# Shaping a nanobody interface against an Enterobacterales nucleoside transporter

The target is a nucleoside transporter from Enterobacterales, or possibly one domain of it.

Target sequence: MKEGIYTVVFESSQQSVGEGVVVINNGRVHGGDMAFTIRGIMKRPVMELEVHYYNRDIPSVLGMEEDYWLEMSYREAGEGRYVFSGHVKGHPERMLKACAVFLTPLLK

Starting nanobody, numbered sequentially along the chain: QLQLVESGGGLVQAGGSMRLSCAASGTIRAYDMGWHRQAPGKQRELVAKIIIIVTTYDDSVKGRFTISRDNTKNTVYLQMNSLKVEDTAVYYCAADSLMDDDITYWGQGTQVTVSS

The predicted pose of the binder on its target:
């Protein structure tokens, strides 16, 4: 995955939609939105993302009330896009899809 | 099922401007939004597309047309400036799912006629 800053749209199996920003640097993903932070290591076939729910004033798109981990796989979709699919670890019915689109390279 | 309804088409003089709107029946946040057009006797062609916030344009309209979206109103726009007779077509709004490559919704189209 190209290093850079990405805009992200994500949609849960509970049909809530959220938006966020992530940074890809040195095989790592960091980012979040107004409710969560996300951290993980890019790897195949499945990567794990740590989600920290820091702003309880904004409801979770996945219906979670605590911090959780996501198990996610991803593919290239062309045109600077990457599509992610997965679920909350331990809760396979709580599914998440996301699309990340490249915005800008990192400072060197 | 997302329903799309275009408006704003009509007759305009060459060199003029027109703004098309596409109202969606639900949230458009998880969709690529785009405008296509079909001139008489021609195949439908992509005019402009907005992927989240990233815009792309057909070369024939670059610098003249601007696509934009308002996710709070579930509406996408096409601002068309410096119109040419060659821009005469039926313009269609399309929504492609960001998450599922096979899901696309289309509007019914709006006629744009550019007279010389």
């Amino acid at each position: 995955m190209k290093e850079g800053i990405y805009t992200v749209v994500f949609e849960s199996s509970q049909q809530s939609v959220g938006e966020g920003v992530v940074v890809i640097n040195n095989g790592r993903v960091h980012g979040g939105d107004m409710a969560f932070t996300i951290r993980g290591i890019m790897k195949r076939p499945v990567m794990e993302l740590e989600v920290h729910y820091y702003n309880r004033d904004i409801p979770s798109v996945l219906g979670m009330e605590e911090d959780y981990w996501l198990e996610m796989s991803y593919r290239e979709a062309g045109e600077g896009r990457y599509v992610f699919s997965g679920h909350v670890k331990g809760h396979p019915e709580r599914m998440l899809k996301a699309c990340a689109v490249f915005l800008t390279p990192l400072l060197k | 099922q997302l329903q799309l309804v275009e408006s704003g088409g009509g007759l305009v003089q060459a060199g003029g401007s027109m703004r098309l709107s596409c109202a969606a029946s639900g949230t458009i946040r998880a969709y690529d939004m785009g405008w296509h057009r079909q001139a008489p006797g021609k195949q439908r062609e992509l005019v402009a597309k907005i992927i989240i916030i990233v815009t792309t344009y057909d070369d024939s309209v670059k610098g003249r047309f601007t696509i934009s979206r308002d996710n709070t109103k579930n509406t996408v726009y096409l601002q068309m400036n410096s119109l040419k007779v060659e821009d005469t077509a039926v313009y269609y709004c399309a929504a492609d799912s960001l998450m599922d490559d096979d899901i696309t919704y289309w509007g019914q189209g709006t006629q744009v006629t550019v007279s010389s």

All structures here are computer models, and every effect on binding is predicted from them rather than measured.

## The binder's loops around target V9 and E11

The first candidate is A30N+M99L. In the starting design, binder A30 in CDR1 grazes target V9, E11 and V17, while M99 in CDR3 lies against target V9, F10, K97, A98 and C99. The pair is predicted to render the binder far less potent at binding the target. No reliable pose emerges, so the new contacts are unknown. Branched leucine may fit poorly where flexible methionine lies, but the asparagine could also be responsible. The starting design remains the running best.

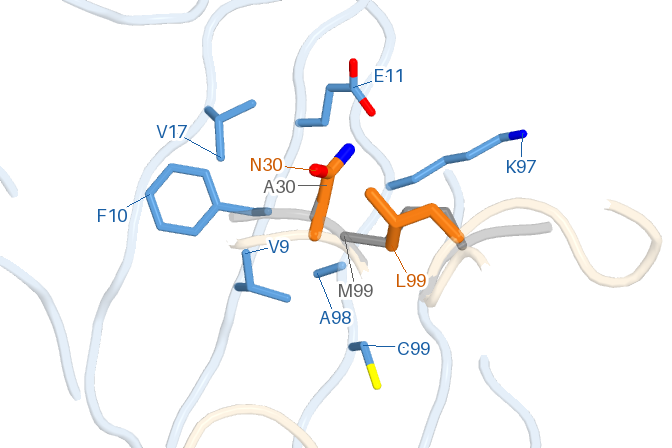
A30N+M99L beside target V9, F10, E11, V17, K97, A98 and C99, with old side chains gray, new ones orange and target residues blue. Throughout, dashed lines are the polar contacts of just the one model drawn; only those that persist from model to model count as bonds in the text.

Next comes Y31F, at a CDR1 position with no lasting target contact. With this substitution, the binder is expected to hold the target much as the running best does. F31 also makes no stable contact, although binder I51 now meets target V101. The tyrosine hydroxyl appears dispensable, and the substitution is not kept.

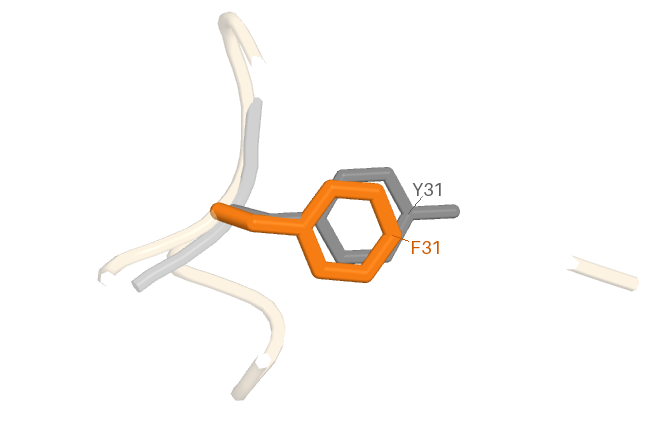
Y31F, with no target residue near enough to draw.

R29L+L98K alters CDR1 and CDR3. Binder R29 rests on target V17, hydrogen-bonds to its backbone and forms a salt bridge with target E19; binder L98 covers target V9 and C99. Per the model, the pair probably lowers affinity sharply. The binder cannot be placed with confidence. Burying a charged lysine against nonpolar side chains is a plausible cause, though this candidate does not separate the substitutions.

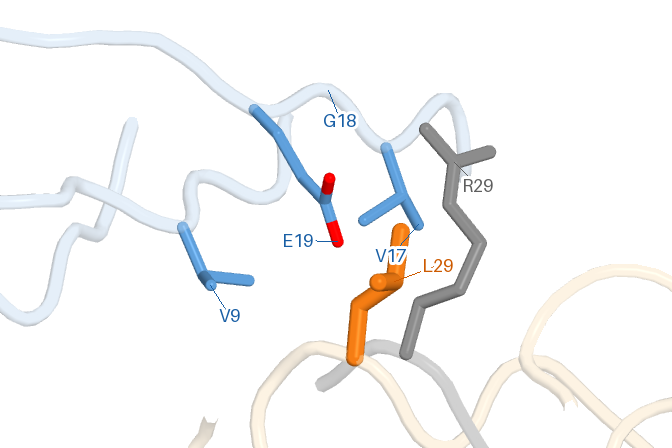
R29L beside target V9, V17, G18 and E19.

S97R replaces a CDR3 serine that has no regular partner on the target. The predicted outcome is a binder likely tighter than the running best. R97 forms a salt bridge with target E11. Elsewhere, binder K49 pairs with target E79 and binder V54 meets target V101, although binder D32 comes close to the like-charged E79. Arginine probably helps by reaching a carboxylate too distant for serine. This candidate becomes the running best.

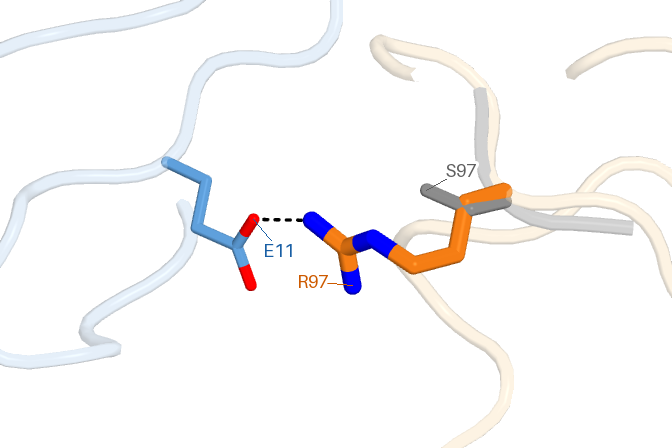
S97R beside target E11.

## CDR2, CDR3 and the surface around target E79 and C99

In I52K+M99L, the original CDR2 isoleucine lies across target T7, V8, V9 and V101, and the methionine against target V9, F10 and K97 through C99. Swapped into the running best, the pair severely impairs predicted binding. Modelling yields no trustworthy complex. Lysine would be costly to strip of water on this largely nonpolar surface, but M99L also appears in an earlier heavy loss, so either could be to blame.

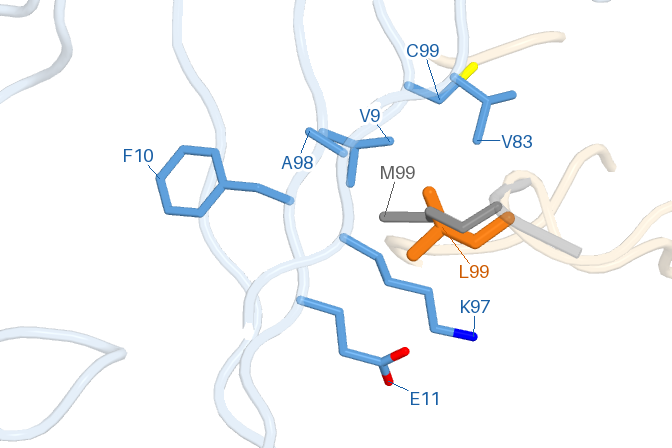
M99L among target V9, F10, V83, K97, A98 and C99.

K49R exchanges the binder lysine that pairs with target E79. In the prediction, it leaves the binder neither more nor less potent. R49 keeps the salt bridge but also approaches the positive charge of target R81. Any benefit from the larger charged group may be offset by that repulsion, and K49 stays.

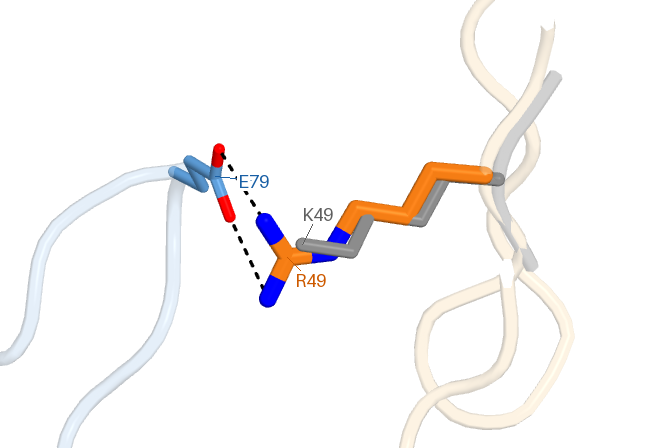
K49R beside target E79.

I53Y+D101Y introduces tyrosine at binder I53, which leans on target L103, and at binder D101, which forms a salt bridge with target R75. This candidate is computed to bind about as tightly as the running best. Y53 hydrogen-bonds to target E19, while Y101 hydrogen-bonds to target E79 and lies against E79 and R81. Binder M99 gains a backbone hydrogen bond to target R75, but binder D32 loses its salt bridge with target R81. Gains and losses seem to cancel, and neither tyrosine is retained.

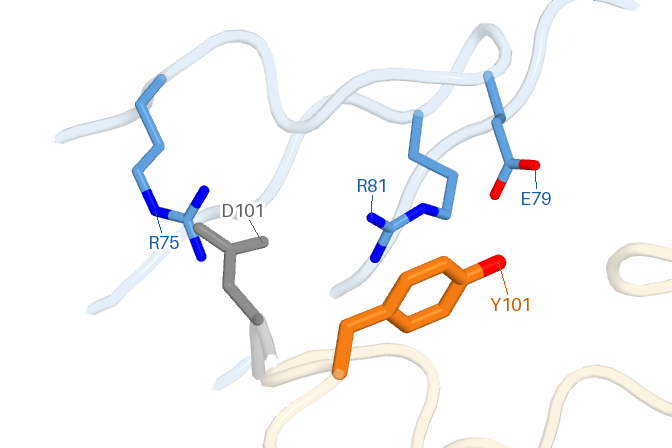
D101Y beside target R75, E79 and R81.

M99I+D102G changes the binder methionine spanning target V9, F10 and K97 through C99, together with an aspartate that has no persistent contact. According to the model, affinity probably falls. I99 reaches only target K97 and A98. The shorter, branched side chain seems unable to fill the methionine's site, although glycine could also loosen the loop.

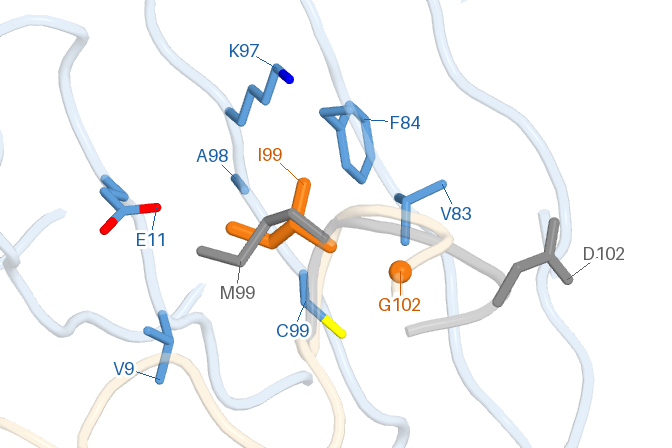
M99I+D102G near target V9, V83, K97, A98 and C99.

I51V+I52F alters neighbors in CDR2. Binder I51 sits against target E79 and R81, and binder I52 against target T7, V8, V9 and V101. The computed result is a binder likely much looser than the running best. There is no dependable pose to inspect. Phenylalanine may be too bulky for the space isoleucine occupies, though a contribution from I51V cannot be excluded.

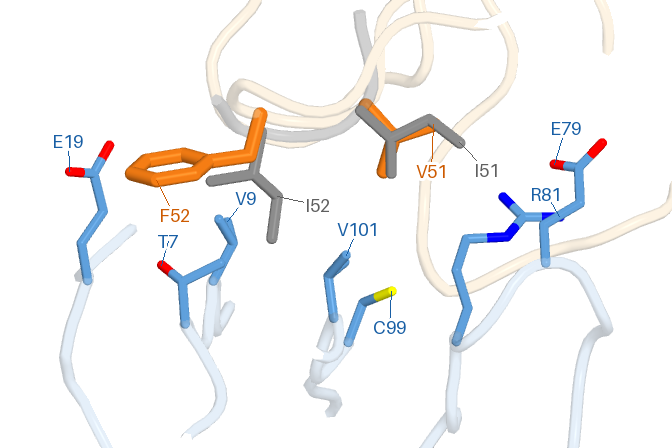
I51V+I52F near target T7, V9, E79, R81 and V101.

R97H+L98T returns to CDR3, where R97 pairs with target E11, and L98 contacts target V9 and C99 while making a backbone hydrogen bond to target R81. Introduced into the running best, the pair weakens modelled binding. H97 offers E11 a hydrogen bond in place of the salt bridge, and T98 preserves the leucine's partners. Binder M99, however, slips off target V9 and F10, and binder D100 loses its salt bridge with target K97. Weaker charge pairing and a disturbed loop are likely contributors.

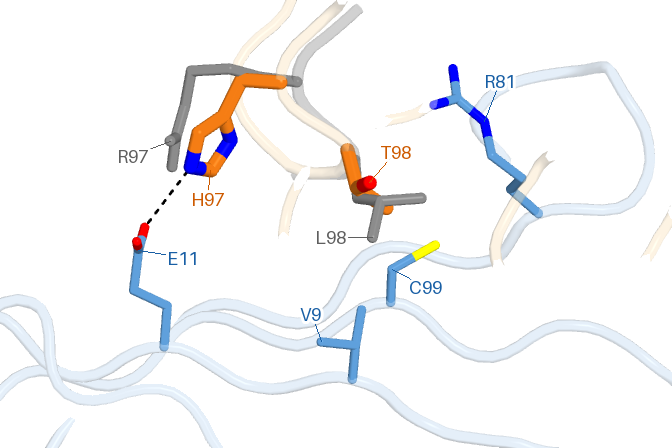
R97H+L98T beside target V9, E11, R81 and C99.

## CDR1 and its neighbors, from target E11 to E19

R29I removes the binder arginine that touches target V17, hydrogen-bonds to its backbone and pairs with target E19. The substitution leaves predicted binding potency about where it was. I29 settles against target V9, V17 and E19. Nonpolar packing apparently makes up for the lost polar interactions, so this salt bridge seems replaceable. The running best is unchanged.

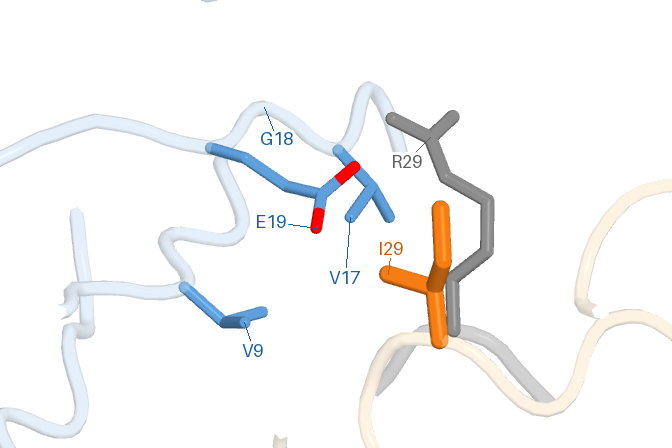
R29I beside target V9, V17, G18 and E19.

A30V+D32E enlarges binder A30, which only brushes target V9, E11 and V17, and binder D32, which pairs with target R81 but lies near target E79. With these substitutions, the binder is predicted to grip the target more tightly. V30 presses against E11 and V17, and E32 keeps the R81 salt bridge without the close approach to E79. Binder I51 leaves target E79, and binder L98 leaves target V9. Fuller packing, reduced repulsion or both may explain the gain. The pair joins S97R in the running best.

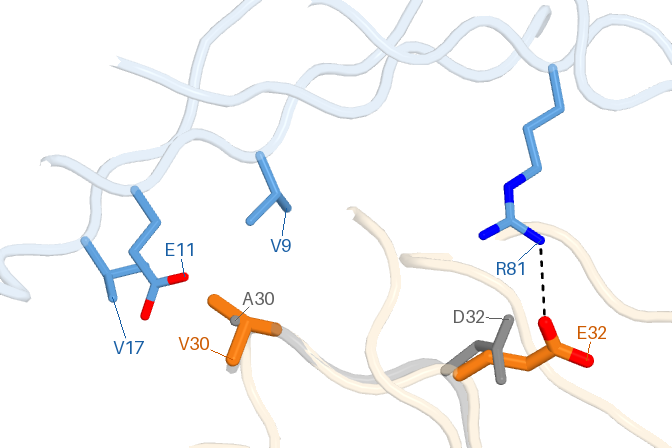
A30V+D32E beside target V9, E11, V17 and R81.

V30K+D100S replaces that valine, which rests on target E11 and V17, and the binder aspartate paired with target K97. The model suggests a probable drop in affinity. K30 forms a salt bridge with E11, but binder R97 loses its own, and S100 scarcely reaches target K97. Binder L98 regains target V9. The new lysine may simply compete for an acid that already has a partner, while the V17 contact and the aspartate's salt bridge are given up.

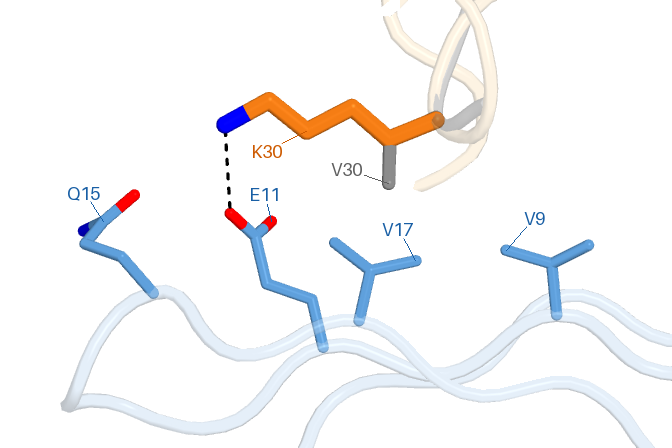
V30K beside target V9, E11, Q15 and V17.

R29K+I51F changes binder R29, which contacts target V17 and pairs with E19, and binder I51, now only skimming target R81 and V101. By prediction, this binder is likely far looser than the running best. K29 retains the arginine's partners, while F51 lies against target V9, C99 and V101. Binder L98 loses target C99, and its backbone hydrogen bond moves from target R81 to R75. Binder V30 leaves target E11, and binder K49 nears the like-charged R81. The aromatic ring may be displacing CDR3, although its effect is not isolated.

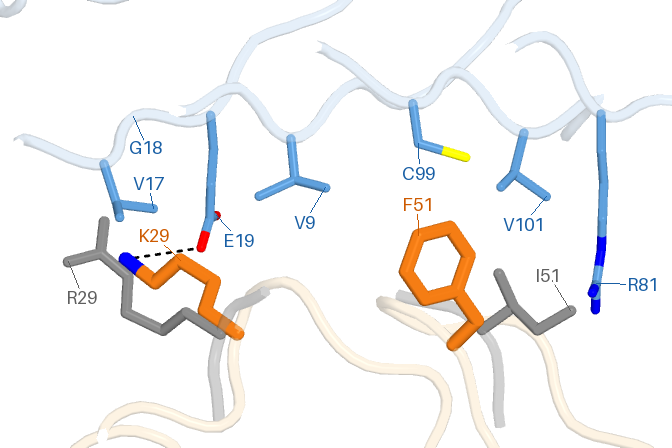
R29K+I51F near target V9, V17, E19, R81, C99 and V101.

R29I+I51V starts from the same binder residues, the arginine at target V17 and E19 and the isoleucine at the edge of target R81 and V101. This version is expected to bind the target much like the running best. I29 contacts target V9 and E19, V51 contacts R81, and binder I52 loses V101. Smaller aliphatic side chains seem to be accommodated at both positions, but neither is carried forward.

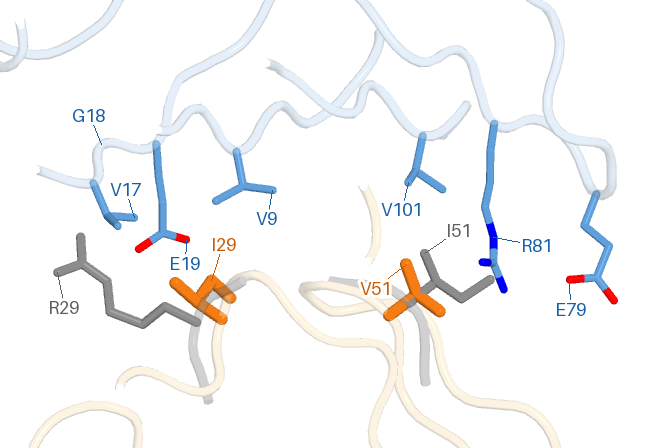
R29I+I51V near target V9, V17, E19, E79, R81 and V101.

I53V+R97S shortens the binder isoleucine lying on target T7 and L103 and removes the arginine paired with target E11. Placed in the running best, the pair impairs computed binding. V53 hardly reaches L103, S97 only grazes target R81, and binder E32 loses its salt bridge with R81. The result agrees with the earlier benefit of S97R, though thinner packing at position 53 may add to the loss.

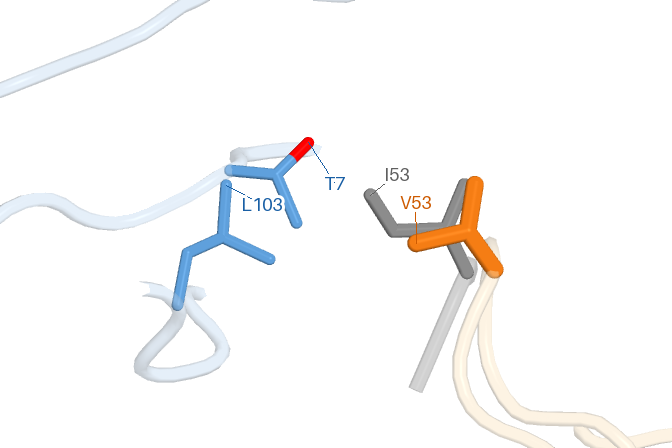
I53V beside target T7 and L103.

## The contacts at target V17 and K97

R29L+D96A replaces the binder arginine at target V17 and E19, along with a CDR3 aspartate that makes no consistent contact. Together they are predicted to render the binder more potent at binding the target. L29 spreads across target V9, V17, G18 and E19, while A96 has no steady partner. Binder T27, V30 and M99 gain contacts with target V17, V9 and V83, respectively. Binder E32 loses its salt bridge with target R81, and binder V54 leaves target V101. Closer CDR1 packing is a reasonable explanation, but removing the aspartate could help indirectly. Both substitutions enter the running best, which also makes L98K the likelier culprit in R29L+L98K.

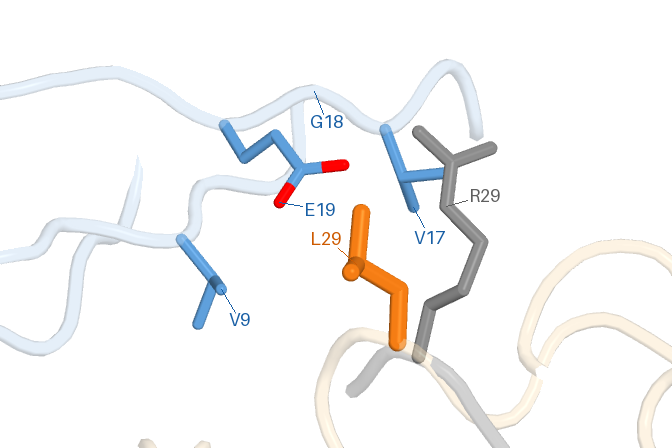
R29L beside target V9, V17, G18 and E19.

K49N+D100W changes the binder residues that form salt bridges with target E79 and K97, respectively. This candidate is modelled as binding more loosely. N49 has no stable contact, whereas W100 hydrogen-bonds to the backbone of target E11 and lies against target E11, S12, S13, M95 and K97. Binder I52 gains target C99, but binder T27 loses target V17 and binder D101 loses its salt bridge with target R75. The tryptophan's broad contact apparently fails to repay the lost charge pairs.

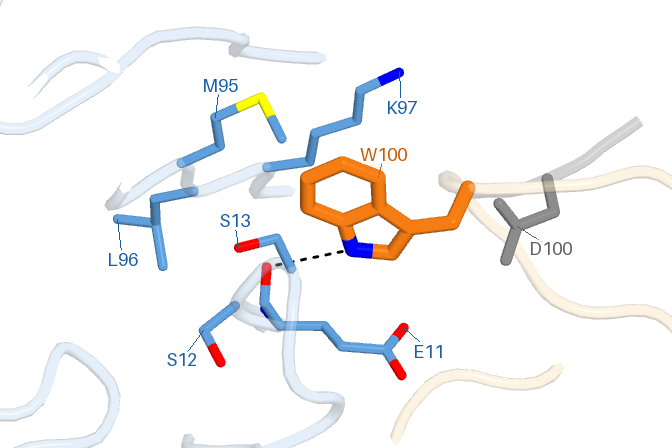
D100W near target E11, S12, S13, M95 and K97, with the old binder laid onto the new pose.

V30N puts an amide in place of the binder valine nestled against target V9, E11 and V17. Per the model, it probably lowers affinity. N30 hydrogen-bonds to E11 and still touches V17, but no longer covers V9. Binder T27 loses V17, while binder L98 and M99 gain V9 and binder I52 gains target C99. This partly nonpolar site appears to favor valine's packing over an added hydrogen bond, so V30 stays.

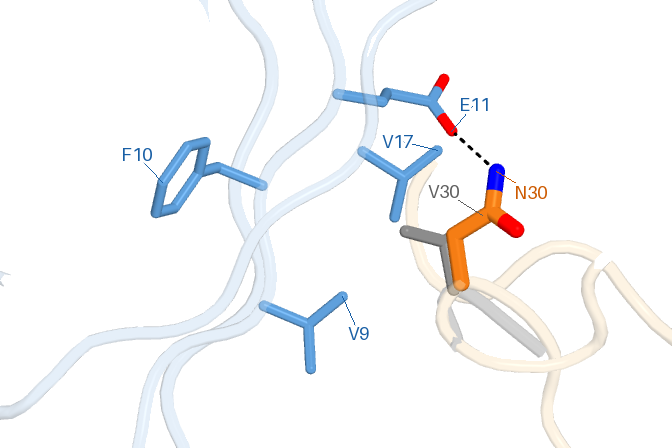
V30N beside target V9, F10, E11 and V17.

## The whole interface

The best design overall carries R29L+A30V+D32E+D96A+S97R. It is predicted to bind far better than the starting nanobody, and its interface is modelled with confidence.

Final sequence: QLQLVESGGGLVQAGGSMRLSCAASGTILVYEMGWHRQAPGKQRELVAKIIIIVTTYDDSVKGRFTISRDNTKNTVYLQMNSLKVEDTAVYYCAAARLMDDDITYWGQGTQVTVSS

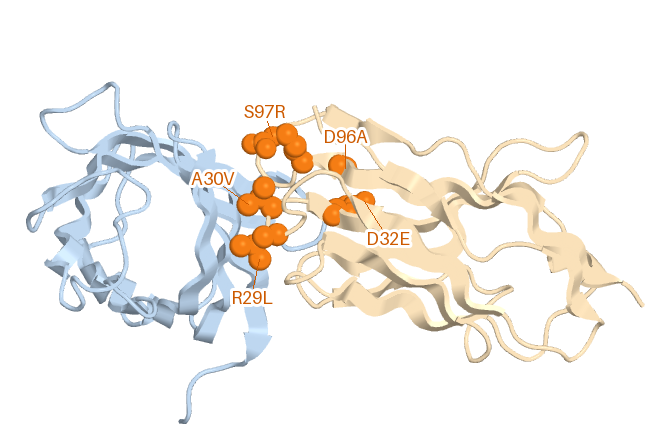
The final complex, with the target pale blue, the binder pale orange and side chains that differ from the start shown as orange spheres.

The predictions favor a binder that covers the target's strands with nonpolar side chains of moderate size. In CDR1, L29 and V30 cover target V9 and V17, although each arrives with another substitution that may share the credit. In CDR2, I52 lies on target T7, V9 and V101, with I53 on target L103. In CDR3, L98 meets target C99, and the long, unbranched M99 reaches target F10, V83 and K97 through C99.

Around this core, the predictions favor complementary charges: binder R97 for target E11, binder K49 for target E79, binder D100 for target K97 and binder D101 for target R75. Arginine at 97 has the clearest support, since it improves predicted binding on its own. Binder positions 31 and 49 accept conservative changes, and 53 and 101 tolerate tyrosines introduced together.

What to avoid is inferred mostly from paired substitutions. The predictions disfavor lysine at binder positions 52 and 98, phenylalanine at 51 and 52, branched replacements for M99, and polar or charged residues at 30. They also disfavor gaining new contacts at the expense of the salt bridges to target E11 and K97.